Point mutations in a minibinder against a flatworm PWI domain-containing protein

The starting design was an 84-residue minibinder that lay against its target mainly through its third helix, with further contacts from its second helix and a loop. The target was a PWI domain-containing protein from Platyhelminthes, and the sequence used may represent a single domain. All structures and binding effects described here were predicted by computation, not measured.

Target sequence: MEQRAAKPTLSWLPPSATSSQKPLPPPPEEPHVSRLSTAEKKAVIKRIIEQIPTAKEDLFAYPIDWAIVDSEFVNTRIRPWVDKKIVAYIGESEATLSNFICEQVLEHNPPTKILTEIAMVLDEEAEVFVVKMWRLLIYVIAEKKLGLSV

Starting binder sequence: SRRVRRYRREIRRYQRELSSAQARRLFRRLEARRRAFRRAAASGSGSGSGSGSISVFSSEDRRFLFIYYRILRLKRKVRKELAQ

On the binder's third helix, Phe66, Tyr69 and Leu72 covered a largely hydrophobic target surface that included Ile90, Leu97, Phe100, Met120 and Val121. Arg70, Arg73 and Lys77 of the same helix faced the target's acidic stretch from Asp123 to Glu125, while Arg76 reached target Ala88, Ile90 and Gly91. The binder's Ile54, in the loop, rested on target Thr96 and Phe100, and its Arg34, in the second helix, paired with target Glu92. Each step changed one binder residue in the best design so far and was compared with that design.

Step 1. L72D replaced a third-helix leucine that lay against target Ile90. The variant was predicted to bind far worse and was set aside. No reliable bound arrangement emerged. Aspartate probably fared badly because it put a negative charge beside a hydrophobic side chain and near target Glu92, and it also favors helices less than leucine does.

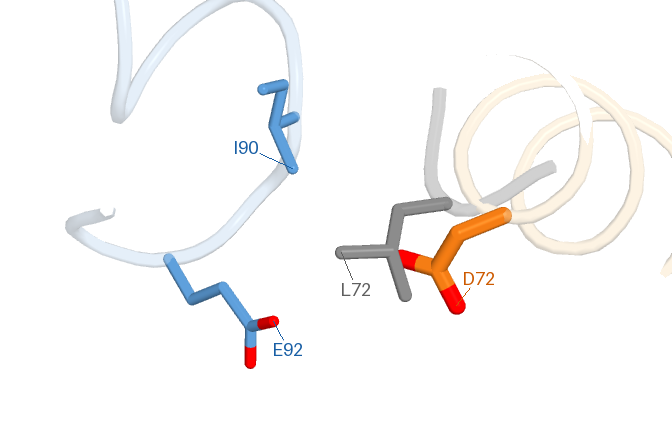
L72D is shown near Ile90 and Glu92, with the old side chain in gray, the new one in orange and the target's residues in blue. These views use one predicted model apiece and draw its polar contacts as dashes; a bond that most other predictions lack is treated as absent in the text.

Step 2. L72Q changed the same leucine, the partner of target Ile90, to glutamine. Predicted binding was essentially unchanged, and leucine stayed. Gln72 only grazed Ile90, and elsewhere binder Ser51 gained a hydrogen bond to target Asn99. Close hydrophobic contact here thus seemed dispensable, provided the replacement was neutral and of similar size.

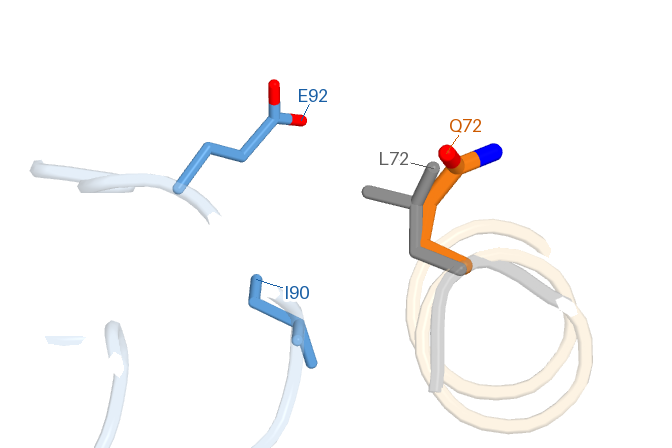
L72Q is shown with target Ile90 and Glu92.

Step 3. Y68F removed the hydroxyl from a third-helix tyrosine that just brushed target Glu92. The variant ranked about level with the starting design and was not kept. Phe68 had no persistent contact with the target, suggesting that the hydroxyl had contributed little.

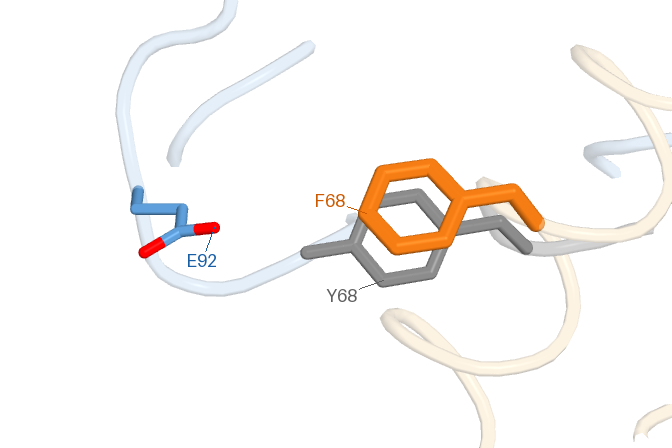
Y68F is shown beside target Glu92.

Step 4. L72W put a large indole ring where leucine had met target Ile90. This was predicted to diminish binding sharply, so it was discarded. The binder could not be placed with confidence, and the ring may have been too bulky for the space. Together, the variants at position 72 pointed to a need for an uncharged side chain of moderate size.

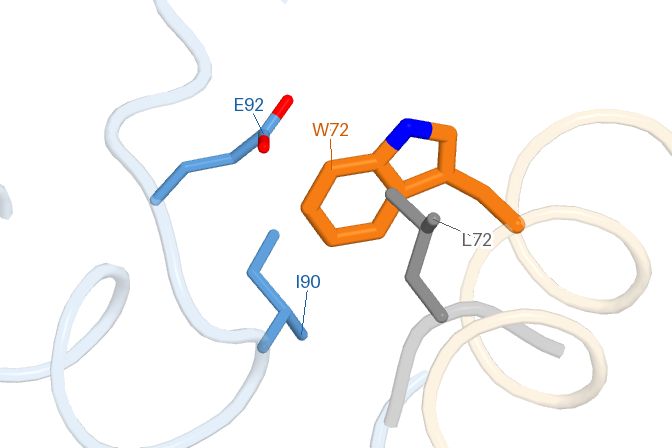
L72W is shown alongside target Ile90 and Glu92.

Step 5. S49L changed a loop serine that had no lasting contact with the target. The mutation left predicted binding much as it was and was not adopted. Leu49 did reach target Asn75 and Arg79, outside the main site. Holding a flexible loop against these polar residues may have cost about as much as the contact returned.

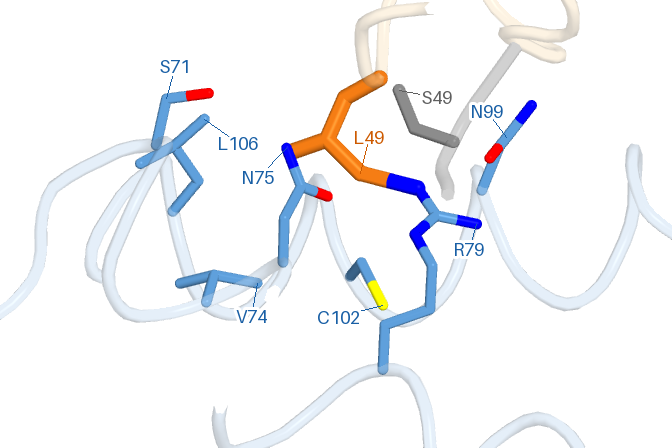
S49L is shown, with the old binder laid onto the new pose, near target Asn75, Arg79, Asn99 and neighboring residues.

Step 6. R70Y replaced a third-helix arginine that hydrogen-bonded to the backbone of target Ala119 and Met120 and lay along Asp123, forming a salt bridge with it. The variant was predicted to bind about equally well, and arginine was retained. Tyr70 gave up those interactions and leaned on target Val121. The new hydrophobic contact may have roughly offset the lost polar ones.

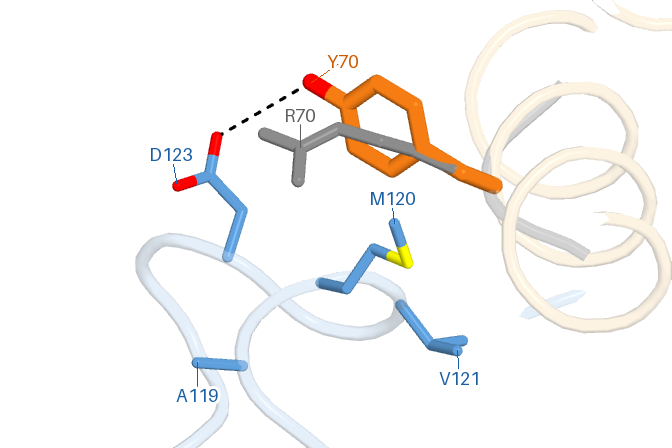
R70Y is shown with target Ala119, Met120, Val121 and Asp123.

Step 7. L30F enlarged a second-helix leucine that made no consistent contact with the target. Predicted binding was stronger, and the variant became the best design so far. Phe30 lay against target Glu94 and Thr96, and binder Phe37 gained a contact with target Ala95. The ring apparently spanned a gap that leucine could not, letting the second helix take a larger part in the interface.

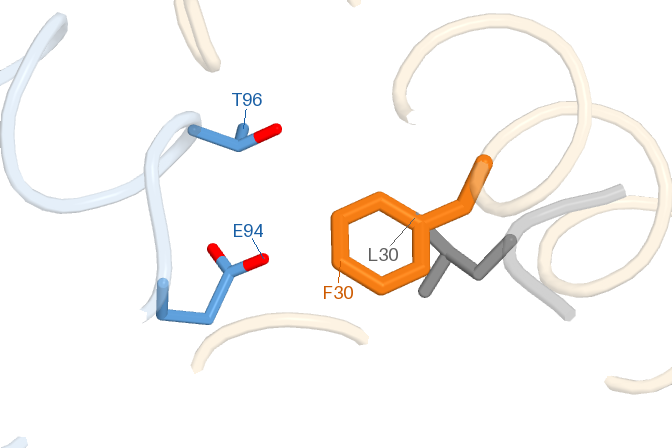
L30F is shown beside target Glu94 and Thr96.

Step 8. R73E, made in the design carrying Phe30, reversed the charge of a third-helix arginine. That arginine had contacted target Leu122, hydrogen-bonded to its backbone and formed salt bridges with Glu124 and Glu125. The variant ranked far lower and was dropped. No dependable complex was obtained, most likely because the new carboxylate was repelled by the target's acidic stretch.

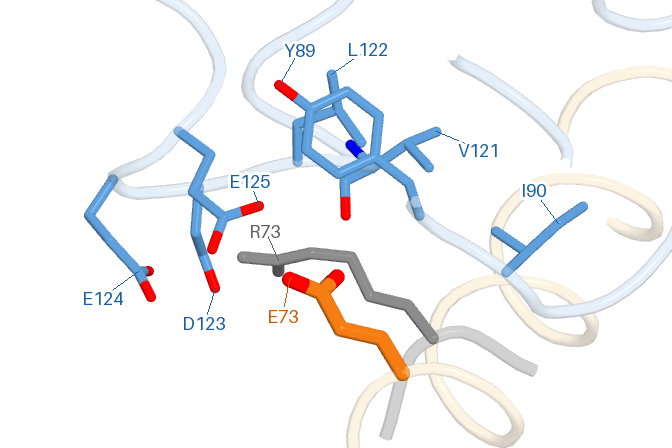
R73E is shown, with the variant laid onto the earlier design's pose, near target Tyr89, Ile90 and Val121 through Glu125.

Step 9. F66K substituted lysine for the third-helix phenylalanine nestled among target Phe100, Met120 and Val121. Predicted binding was much weaker, and phenylalanine stayed. The position of the binder became uncertain. Lysine presumably removed the ring's close fit while bringing a charge into a nonpolar patch, where it would be poorly solvated.

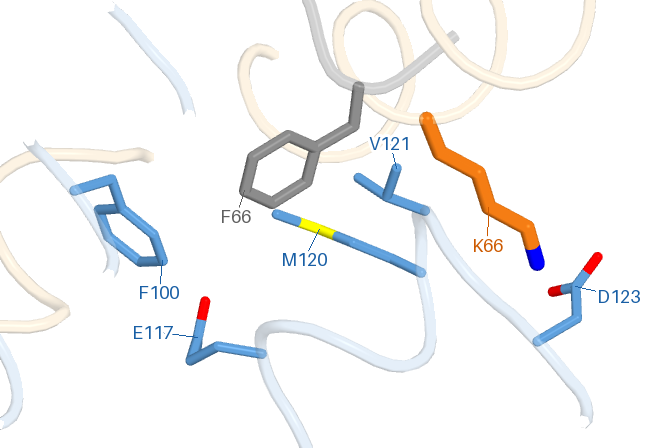
F66K is shown among target Phe100, Glu117, Met120, Val121 and Asp123.

Step 10. Y68E introduced an acid in place of the tyrosine that lightly touched target Glu92. The mutation was predicted to diminish binding greatly and was not carried forward. It yielded no trustworthy pose, a result that the faint original contact did not explain. Since phenylalanine had been tolerated, the cause may have been repulsion from Glu92 or the loss of a ring that supported the binder's own fold.

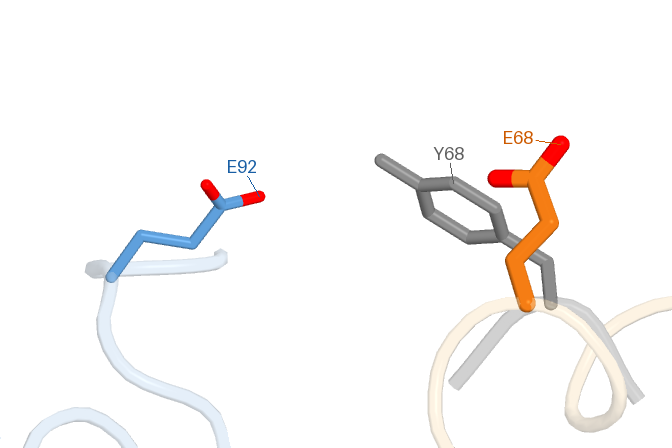
Y68E is shown next to target Glu92.

Step 11. Y-for-F exchange F66Y added a hydroxyl to the ring that sat against target Phe100, Met120 and Val121. Small as the change was, the variant was predicted to bind far worse and was set aside. No well-defined binding mode was found. The hydroxyl may have lacked room or a hydrogen-bonding partner. As with lysine, the patch appeared not to accept a polar group from position 66.

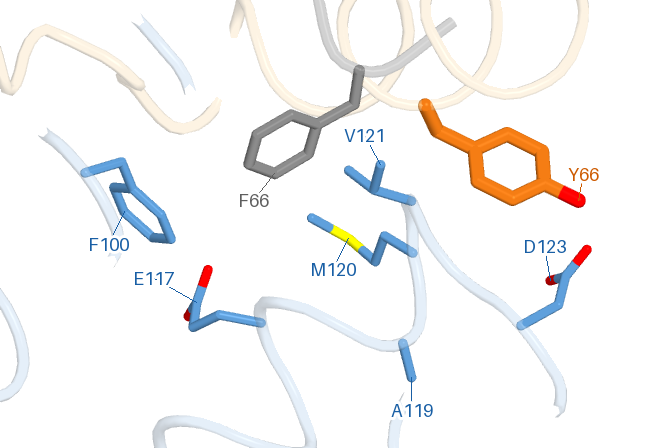
F66Y is shown with target Phe100, Glu117, Ala119, Met120, Val121 and Asp123.

Step 12. R34Y replaced the second-helix arginine, which in the best design so far formed its salt bridge with target Glu94. The variant ranked much lower, so arginine remained. The complex could not be modelled with confidence. Losing the charge pair may have unsettled the second helix beside the target's acidic loop, although a poor fit of the ring was also possible.

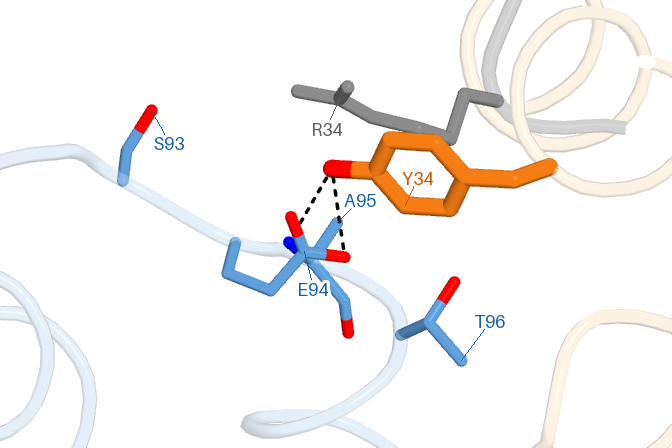
R34Y is shown near target Ser93, Glu94, Ala95 and Thr96.

Step 13. F30G removed the ring that rested on target Glu94 and Thr96. Predicted binding became far weaker, and Phe30 was kept. The binder had no convincing placement. Lost contact was unlikely to be the whole reason, because the starting design had docked without steady help from Leu30. Glycine probably also destabilized the second helix or left a cavity within the binder.

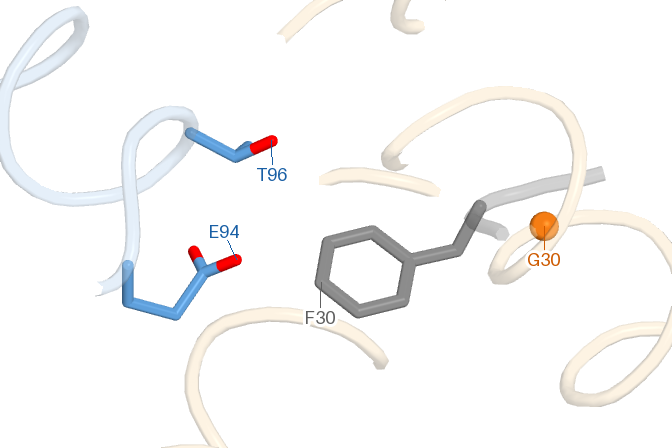
F30G is shown, with the variant laid onto the earlier design's pose, beside target Glu94 and Thr96.

Step 14. R70K exchanged one basic residue for another, where arginine had a hydrogen bond to the backbone of target Met120 and a salt bridge with Asp123. The mutation was predicted to boost binding and joined Phe30 in the best design so far. Lys70 preserved both interactions and also lay against target Val121. It thus seemed to combine arginine's polar contacts with the hydrophobic one made by tyrosine in step 6.

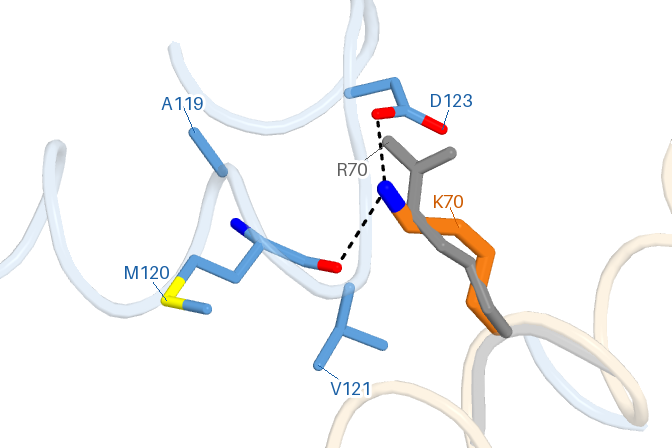
R70K is shown with target Ala119, Met120, Val121 and Asp123.

Step 15. Y69W enlarged a third-helix tyrosine that touched target Glu94, Leu97 and Val121 and hydrogen-bonded to Glu94. The ranking hardly moved, and tyrosine stayed. Trp69 still met Leu97 and Val121, reached Phe100, and contacted and hydrogen-bonded to Thr96 in place of Glu94. The binder shifted, bringing its Arg62 and Phe66 to target Glu117 and its Leu72 to target Glu94. Meanwhile, binder Ile54 left target Thr96, and binder Arg73 lost its hydrogen bonds to the backbone of target Val121 and Leu122. These gains and losses apparently cancelled.

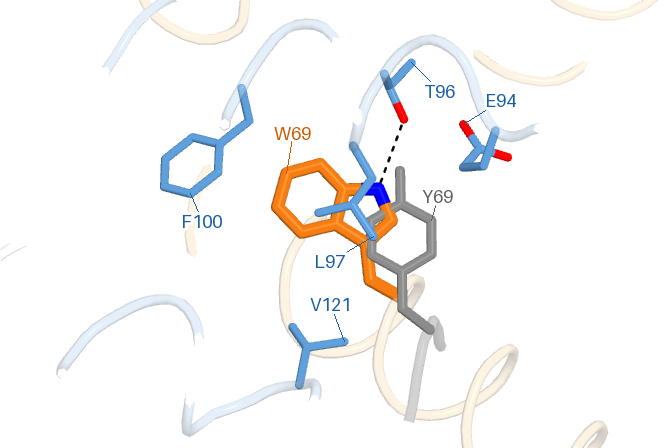
Y69W is shown among target Glu94, Thr96, Leu97, Phe100 and Val121.

Step 16. R73Y replaced an arginine that by now had salt bridges with target Asp123, Glu124 and Glu125, hydrogen bonds to the backbone of Val121 and Leu122, and side-chain contact with Leu122. The variant was predicted to bind better and became the best design so far. Tyr73 fitted against target Tyr89, Val121, Leu122 and Glu125, with hydrogen bonds to the Leu122 backbone and to Glu125. Binder Arg76 gained contact with target Tyr89, and binder Lys77 moved its salt bridge from Glu124 to Glu125. Broader ring contact probably outweighed salt bridges that were partly exposed to water. In this light, the result of step 8 likely reflected the added negative charge more than the missing positive one.

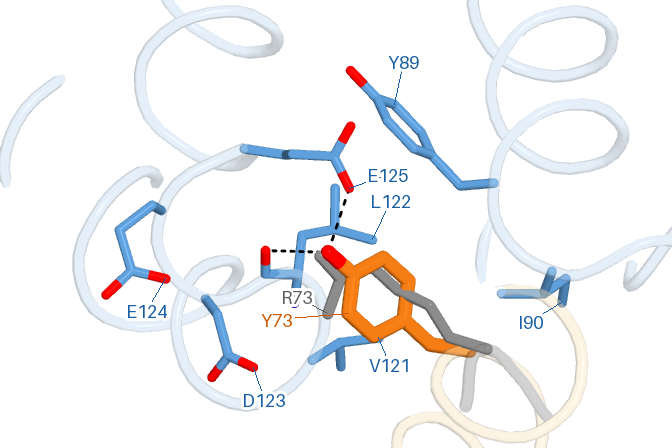
R73Y is shown with target Tyr89, Ile90 and Val121 through Glu125.

Step 17. F30W enlarged the second-helix ring, which in this design contacted target Thr96. Predicted binding was weaker, and the mutation was not kept. Trp30 lay against target Glu94 and hydrogen-bonded to Thr96, contacts that did not in themselves explain the decline. Given the results with leucine and glycine, phenylalanine may simply have been the closest match to the available space.

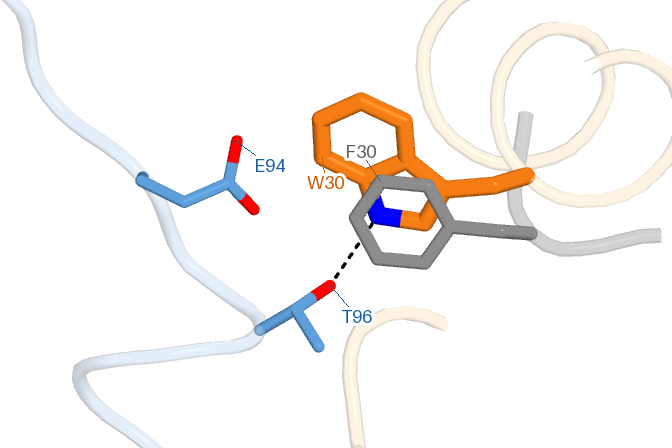
F30W is shown beside target Glu94 and Thr96.

The best design overall came from step 16 and carried L30F, R70K and R73Y. It ranked far higher than the starting design, and its interface was predicted with confidence.

Final binder sequence: SRRVRRYRREIRRYQRELSSAQARRLFRRFEARRRAFRRAAASGSGSGSGSGSISVFSSEDRRFLFIYYKILYLKRKVRKELAQ

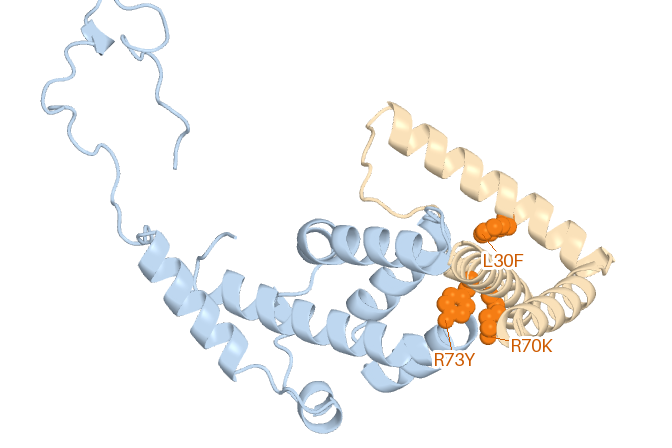
The whole final complex is shown with the target in pale blue, the binder in pale orange and the side chains that differ from the start as orange spheres.

For this target, the predictions favored a helix with a hydrophobic center and polar interactions around it. At binder position 66 they favored phenylalanine against target Phe100, Met120 and Val121, with neither an added hydroxyl nor a charge. Position 69 accepted tyrosine or tryptophan over target Leu97 and Val121, and position 72 suited a neutral, medium-sized residue beside target Ile90. At the acidic edge, lysine was preferred at position 70, where it reached both Val121 and Asp123. Tyrosine was preferred at position 73, where it combined contact with Tyr89 and Leu122 with hydrogen bonding. On the second helix, the predictions favored phenylalanine at position 30, near target Thr96, and arginine at position 34, paired with target Glu94.

Binder Phe37, Ile54, Arg76 and Lys77 also contributed to the final interface, as did hydrogen bonds from Ser53 and Ser55 to target Glu103, but none of these positions was varied. The predictions argued against acidic residues at positions 68, 72 and 73, all near target carboxylates, and against tryptophan at 30 or 72, glycine at 30 and tyrosine at 34. Extra contacts from loop position 49 brought no predicted benefit.